The target is a bacterial protein with an HxlR-type helix-turn-helix domain, a fold commonly used to recognize DNA.

Target sequence: MEKMTTQADCSHVECLREPPPEIAATLAVLDGKWKMLILWQLFRRTCRFNEMRRAIPGVSQHMLTVQLRELESEGIISRTVFPEVPPRVEYALTEHGRSLGHVMRALYEWGETHLARAPLSHPAKADAVQAENRI

The starting binder is a 76-residue helical miniprotein: SDDPEDLEILMYLMLFYLARRLPQDDPEARAALRRAAEMIEEYKRARRAGASDEELDDLADEFQDFFFSVLARFER

Modelled complex:
Amino acid sequence: MEKMTTQADCSHVECLREPPPEIAATLAVLDGKWKMLILWQLFRRTCRFNEMRRAIPGVSQHMLTVQLRELESEGIISRTVFPEVPPRVEYALTEHGRSLGHVMRALYEWGETHLARAPLSHPAKADAVQAENRI
Amino acid sequence: SDDPEDLEILMYLMLFYLARRLPQDDPEARAALRRAAEMIEEYKRARRAGASDEELDDLADEFQDFFFSVLARFER
Repeated sequence: MEKMTTQADCSHVECLREPPPEIAATLAVLDGKWKMLILWQLFRRTCRFNEMRRAIPGVSQHMLTVQLRELESEGIISRTVFPEVPPRVEYALTEHGRSLGHVMRALYEWGETHLARAPLSHPAKADAVQAENRI
Repeated sequence: SDDPEDLEILMYLMLFYLARRLPQDDPEARAALRRAAEMIEEYKRARRAGASDEELDDLADEFQDFFFSVLARFER
């Protein structure tokens, strides 16, 4: 008999430790450098794979492939194959992906209001957070 | 209400990325973070002042170039 924990029950249907995919994608952008950098390129223009790879120093071909696949699977970007020889593949933001801007703006604006309401650290401390104070 | 505003938010995400990766006690790193923040404010002011798409794109290029120069300097 296994341990008494219910960890097996939380693995799929009731994933209480995992945010919904849409929120997970948003949070991953906040914490994932590769996805953030990919989005930066695509907010500016449609890109081919090698254009992005050249524009993102340090990213491996494998890592870029994985990150693009994840973004595509979440509906944030689209991948279009043009039947040239050799085939031309382009990546672009979907309308859903572009709407990420609204989400990020809302988070940023709420955070500004929140920080202005309450001292994050007691006034007796002059932390980096206090540098933006009073505003 | 279009791509320029969304790009502003991405600039902040890129700044936040730098802030988490750069050495917190390094004066050069702190100066780089301040400069990046200043560039974001320059972009925002230009957009609000009605700068052309070409002007905004130039500012975005400057930010991108600075961001990667900082990464290259501190990721060695």

The site is a largely helical surface. The target's Met36, Leu37, Trp40, Phe43, Met104 and Tyr108 offer nonpolar and aromatic side chains, with the charged Asp31, Lys33, Arg44, Arg98 and Arg105 around them. The binder lays its first and third helices against this surface. All structures and outcomes here are computed, and none is measured in an experiment. Each design is made from the current lead and compared with it, beginning with the starting binder.

What happens when the binder takes Asp3Ile in its opening loop, Arg20Tyr in the first helix and Asp61Phe in the third? Predicted binding is much weaker. In the current lead, these residues form salt bridges with the target's Arg98, Asp31 and Arg44, respectively, and none of the replacements carries a charge. The design has no reliable pose, so its new contacts are unknown. Losing the charge pairs is a plausible cause, though the edits cannot be judged separately.

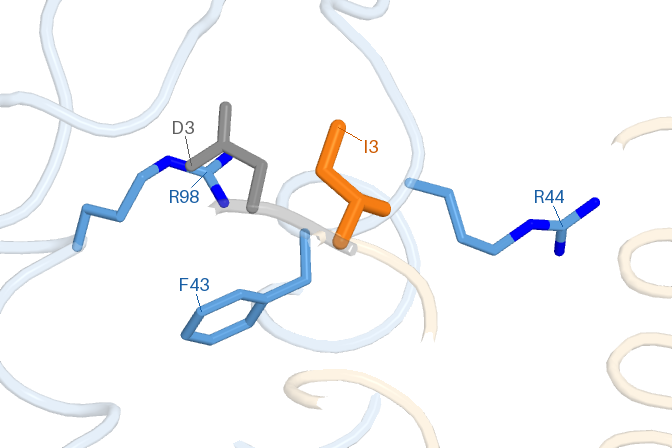
Asp3Ile near the target's Phe43, Arg44 and Arg98, with the old side chain gray, the new one orange and target residues blue. Here and below, any dashes link polar atoms that lie close in one sampled model; the discussion ignores those that don't recur across predictions.

How does the third helix respond to Asp57Tyr, Phe63Tyr and Phe67Arg? This design scores far below the current lead. Asp57 pairs with the target's Arg44, Phe63 rests on Trp40, and Phe67 lies against Leu37. The edits remove an acid, add a hydroxyl to one ring and replace the other with a positive charge. Such a charge would seem a poor partner for leucine, but with no dependable pose, that remains a guess.

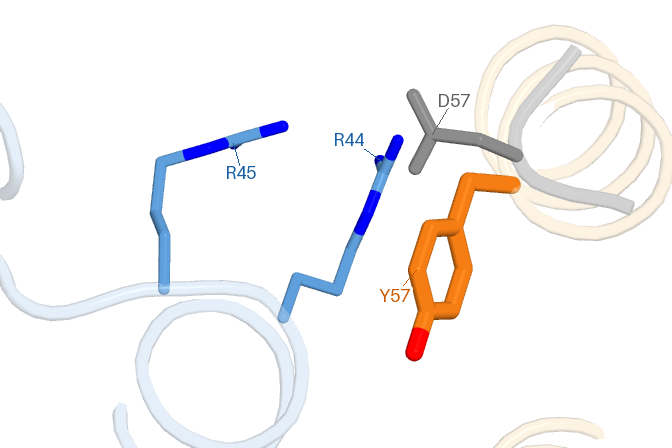
Asp57Tyr near the target's Arg44 and Arg45, with the variant laid onto the earlier design's pose.

What about Leu7Tyr and Arg20Ile, both in the first helix? The result is expected to be a much weaker binder. Leu7 fits against the target's Trp40 and Arg44, where a tyrosine may be too bulky, while isoleucine cannot reproduce Arg20's salt bridge with Asp31. The binder cannot be placed with confidence, and either edit could be responsible.

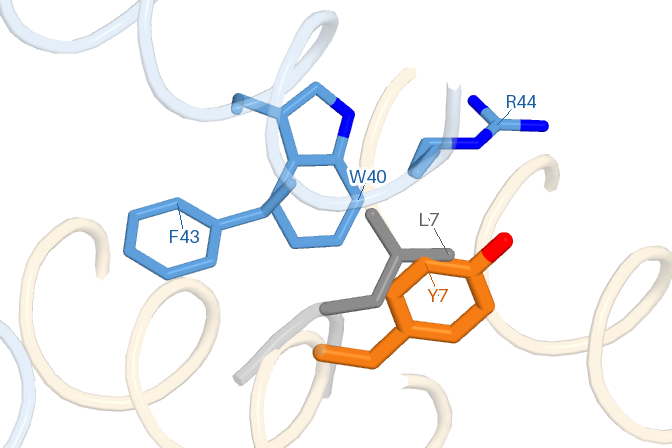
Leu7Tyr beside the target's Trp40, Phe43 and Arg44.

What does Asp57Trp do by itself in the third helix? Predicted binding is weaker. A small acid that pairs with the target's Arg44 becomes a large, neutral ring system, and the pose is again uncertain. This edge of the site appears to suit aspartate better, though the cost could come from added bulk as well as lost charge.

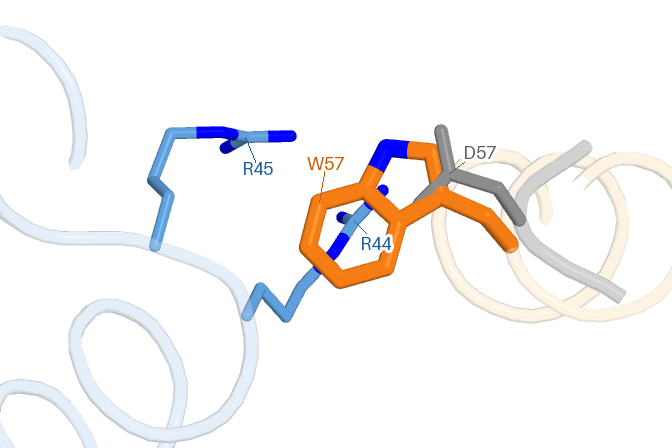
Asp57Trp near the target's Arg44 and Arg45, with the variant superimposed on the earlier design's pose.

How do Glu5Arg, Ile9Ala and Leu10Ile fare together in the first helix? The design is expected to be a much stronger binder, and it becomes the current lead. Ile10 keeps leucine's contacts with the target's Trp40 and Phe43 but trades Leu39 for Met104. Ala9 still touches Met104 and Arg105, giving up Tyr108. Arg5 stays against Arg105, although like charges now replace a salt bridge, so charge pairing does not explain the gain. A smaller side chain next to a differently branched one may seat the helix better, but no edit can take the credit alone.

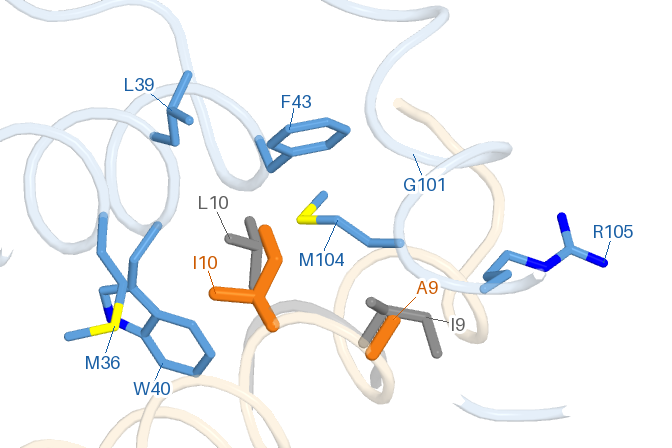
Leu10Ile and Ile9Ala among the target's Met36, Leu39, Trp40, Phe43, Gly101, Met104 and Arg105.

Where do Tyr17Phe in the first helix and Leu71Arg in the third leave the binder? Predicted binding is about the same, and the current lead stays. The pose shifts, and the ring at 17 moves from the target's Lys33 and Met36 to Leu30 and Asp31. Leu71 only grazes Lys33, whereas Arg71 makes a hydrogen bond to the backbone of Pro57. The binder's Leu7 gains Phe43, but its Met14 loses Met36 and its Glu75 loses a salt bridge with Lys33. These gains and losses may cancel.

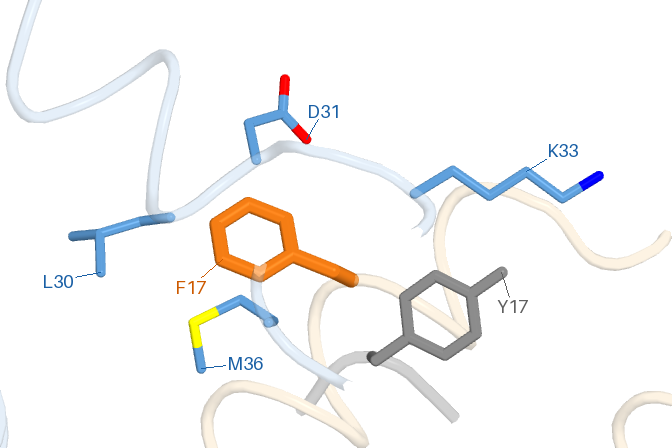
Tyr17Phe near the target's Leu30, Asp31, Lys33 and Met36.

What follows from Leu13Ile in the first helix and Glu75Tyr in the binder's tail? This design scores below the current lead. Isoleucine meets the target's Met104 just as leucine does. Tyr75 leans on Lys33 but cannot form the glutamate's salt bridge. That lost pairing is the more visible change, although branching close to the backbone at 13 could also cost something.

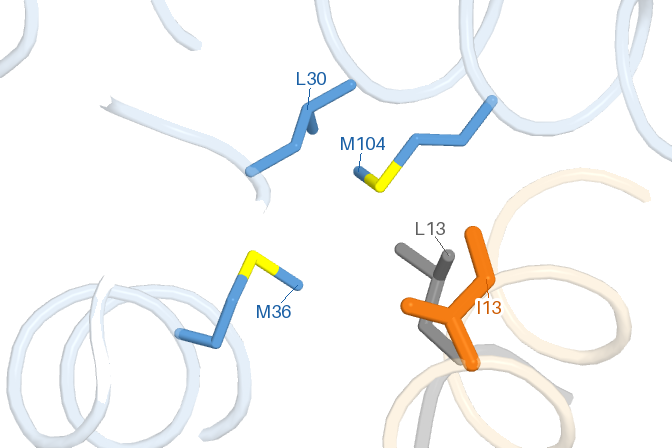
Leu13Ile with the target's Leu30, Met36 and Met104.

Does the kind of positive side chain matter in the first helix, as in Arg5Lys? It does, and predicted binding is weaker. Lysine still lies against the target's Arg105, the like charges are no longer close, and the binder's Leu13 gains Met36, so the contacts do not account for the drop. One possibility is that arginine's flat guanidinium group stacks on another arginine in a way lysine's amine cannot.

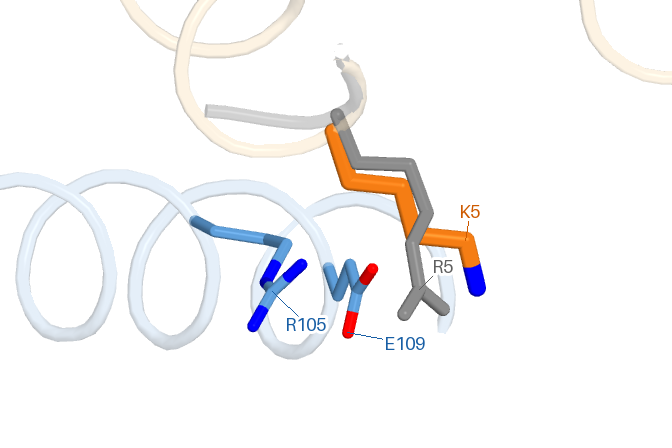
Arg5Lys near the target's Arg105 and Glu109.

What comes of Ser1Asn at the binder's tip, Leu7Phe in the first helix and Gln64Phe in the third? The design is expected to be a far weaker binder. Gln64 makes hydrogen bonds to the target's Trp40 and Gln41, while Phe64 can only rest against Trp40 and Arg44. Phe7 leaves those two residues for Phe43, and position 1 remains marginal, brushing Arg98 and now His102. The pose shifts, bringing new contacts with Leu37, Arg105 and Tyr108, but the binder's Met11 loses Trp40, Ala9 loses Met104 and Asp6 loses Phe43. Two added rings may crowd the area around Trp40, on top of the lost hydrogen bonds.

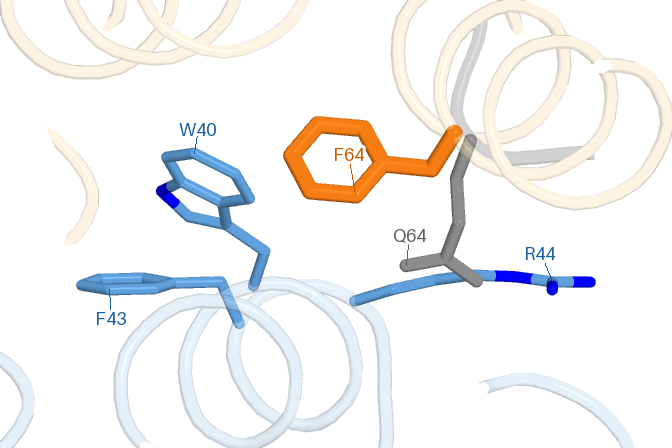
Gln64Phe beside the target's Trp40, Phe43 and Arg44, with the old binder laid onto the new pose.

And if the third helix takes Gln64Asn and Phe68Met? Predicted binding is stronger, making this the current lead. The shorter amide keeps its hydrogen bonds to the target's Trp40 and Gln41 and adds one to Arg44. Met68 holds only Pro57, where phenylalanine also reaches Leu37 and Ile56. In the binder's first helix, Leu7 meets Phe43, Leu13 meets Met36 and Tyr17 bonds to the backbone of Lys33. Meanwhile the binder's Asp57 lets go of Arg44 and its Ala60 leaves Trp40. Asn64's polar network may outweigh these losses, though Met68 could contribute too.

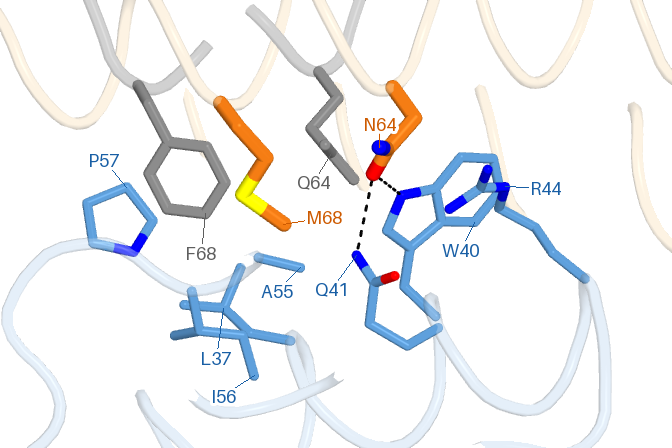
Gln64Asn and Phe68Met with the target's Leu37, Trp40, Gln41, Arg44, Ala55, Ile56 and Pro57.

How does the same helix take Phe63Tyr and Ala72Pro? The design scores below the current lead. Position 63 stays on the target's Trp40 and position 72 on Pro57, while the binder's Tyr17 loses Leu37. So small a change in contacts explains little. Proline may strain the end of the helix, or the new hydroxyl may lack a partner.

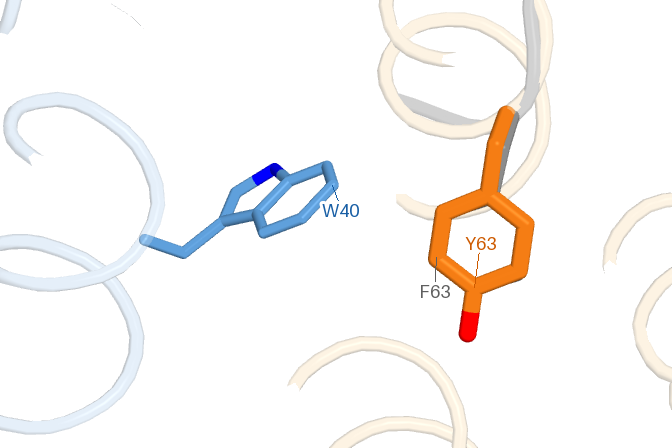
Phe63Tyr against the target's Trp40.

What is the effect of Leu13Phe alone in the first helix? This is expected to be a stronger binder, and it takes over as the current lead. Leucine touches the target's Met36 and Met104, while phenylalanine keeps Met104 and reaches Leu107 in place of Met36. The binder's Met68 also picks up Ile56. Since this is the only edit, the gain belongs to it, probably because the ring fills this nonpolar space more fully.

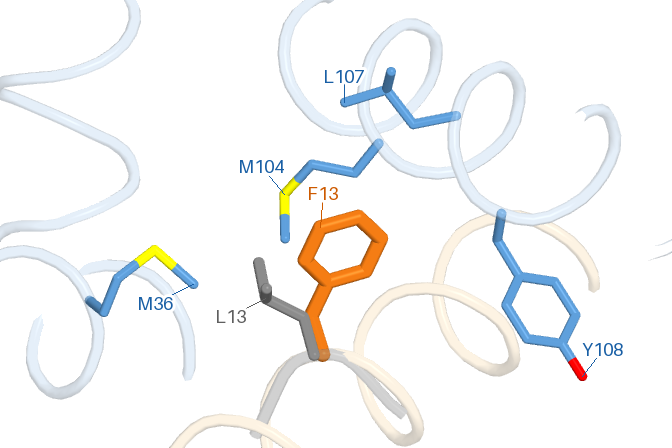
Leu13Phe among the target's Met36, Met104, Leu107 and Tyr108.

Does Asp2Glu, in the opening loop, make a difference? Predicted binding is essentially unchanged, so the edit is not kept. Both acids form a salt bridge with the target's Arg98, and the longer one rests on Phe43 instead of along Arg98. A flexible loop can presumably accommodate either length.

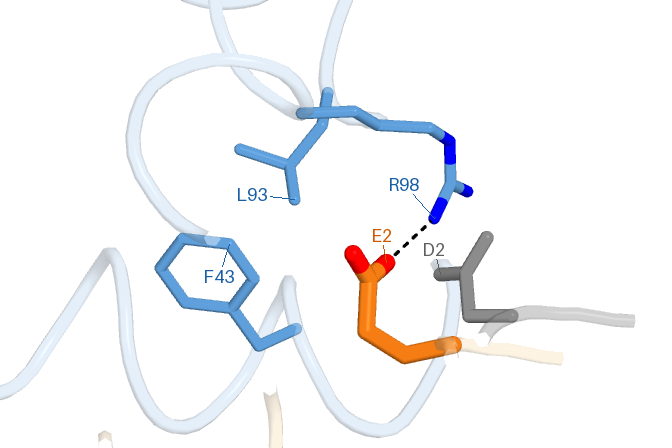
Asp2Glu near the target's Phe43, Leu93 and Arg98.

What do Glu8Gln in the first helix and Ala72Arg in the third bring? The design scores level with the current lead, which stays. Glu8 has no lasting contact with the target, and glutamine only skims Tyr108. Arg72 sits against Pro57 as alanine does. Both positions seem peripheral enough to absorb these changes in charge.

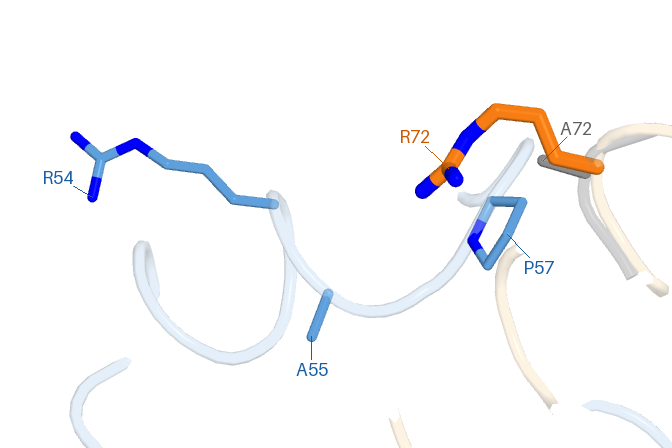
Ala72Arg near the target's Arg54, Ala55 and Pro57.

What happens when Asp2Glu and Glu8Gln are combined with Tyr17Phe? Predicted binding hardly moves, and none of the edits is carried forward. Glu2 again pairs with the target's Arg98, and Gln8 brushes Tyr108. Phe17 loses the hydrogen bond to the backbone of Lys33 but remains against Lys33, Met36 and Leu37. This suggests that the ring matters more than its hydroxyl.

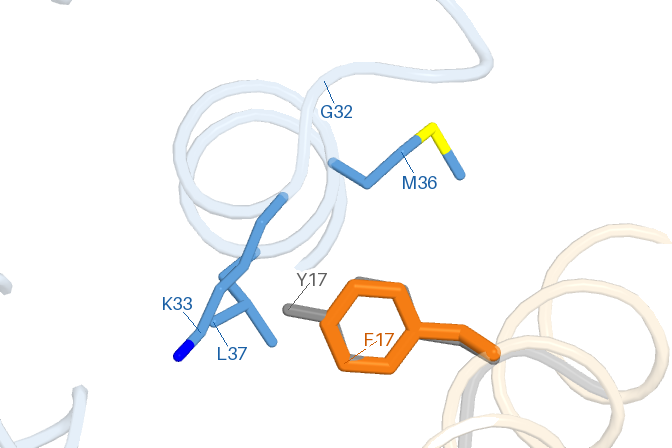
Tyr17Phe with the target's Gly32, Lys33, Met36 and Leu37.

How does Arg20Lys compare, farther along the first helix? The design is expected to bind about as well as the current lead, which remains in place. Lysine preserves the salt bridge with the target's Asp31. Unlike position 5, this position appears content with either positive side chain.

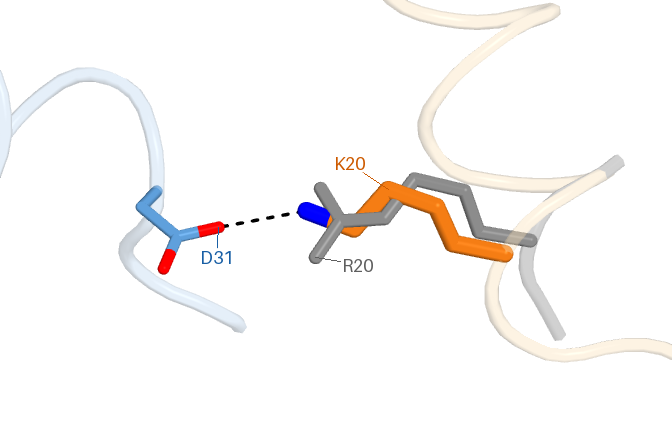
Arg20Lys beside the target's Asp31.

The best design overall carries Glu5Arg, Ile9Ala, Leu10Ile, Leu13Phe, Gln64Asn and Phe68Met. It scores far above the starting binder, and its interface is predicted with confidence.

Final sequence: SDDPRDLEAIMYFMLFYLARRLPQDDPEARAALRRAAEMIEEYKRARRAGASDEELDDLADEFNDFFMSVLARFER

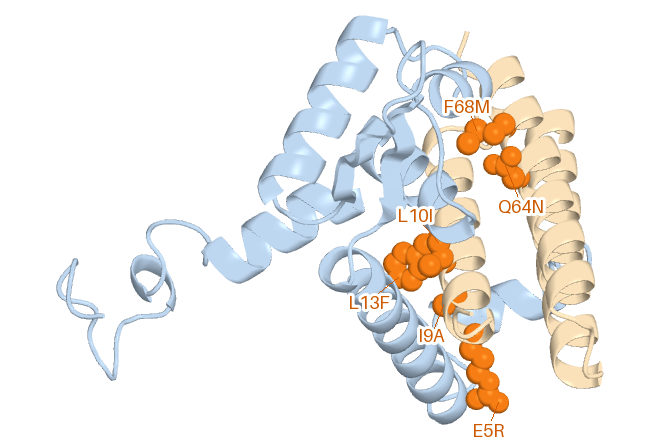
The whole final complex, with the target pale blue, the binder pale orange and side chains that differ from the start as orange spheres.

For this target, the predictions favor a closely fitted nonpolar core. The binder's Leu7, Ile10, Met11, Met14 and Phe63 surround the target's Trp40, and Phe13 reaches Met104 and Leu107. A small residue at 9 works in company with Ile10 and Arg5, and position 17 accepts either tyrosine or phenylalanine. In the third helix, a short amide at 64 bonds to the target's Trp40, Gln41 and Arg44, while the nonpolar Phe67 and Met68 cover Leu37, Ile56 and Pro57.

At the rim, the favored designs keep binder acids at 2, 3, 6, 61 and 75 facing the target's arginines and Lys33, and a positive side chain at 20 facing Asp31. Position 5 is an exception to charge matching, with arginine preferred over lysine beside Arg105. The predictions discourage replacing salt-bridging residues with bulky neutral ones. They also count against rings at 7 and 64, arginine at 67, and tyrosine at 63 with proline at 72, although those edits appear only in combinations.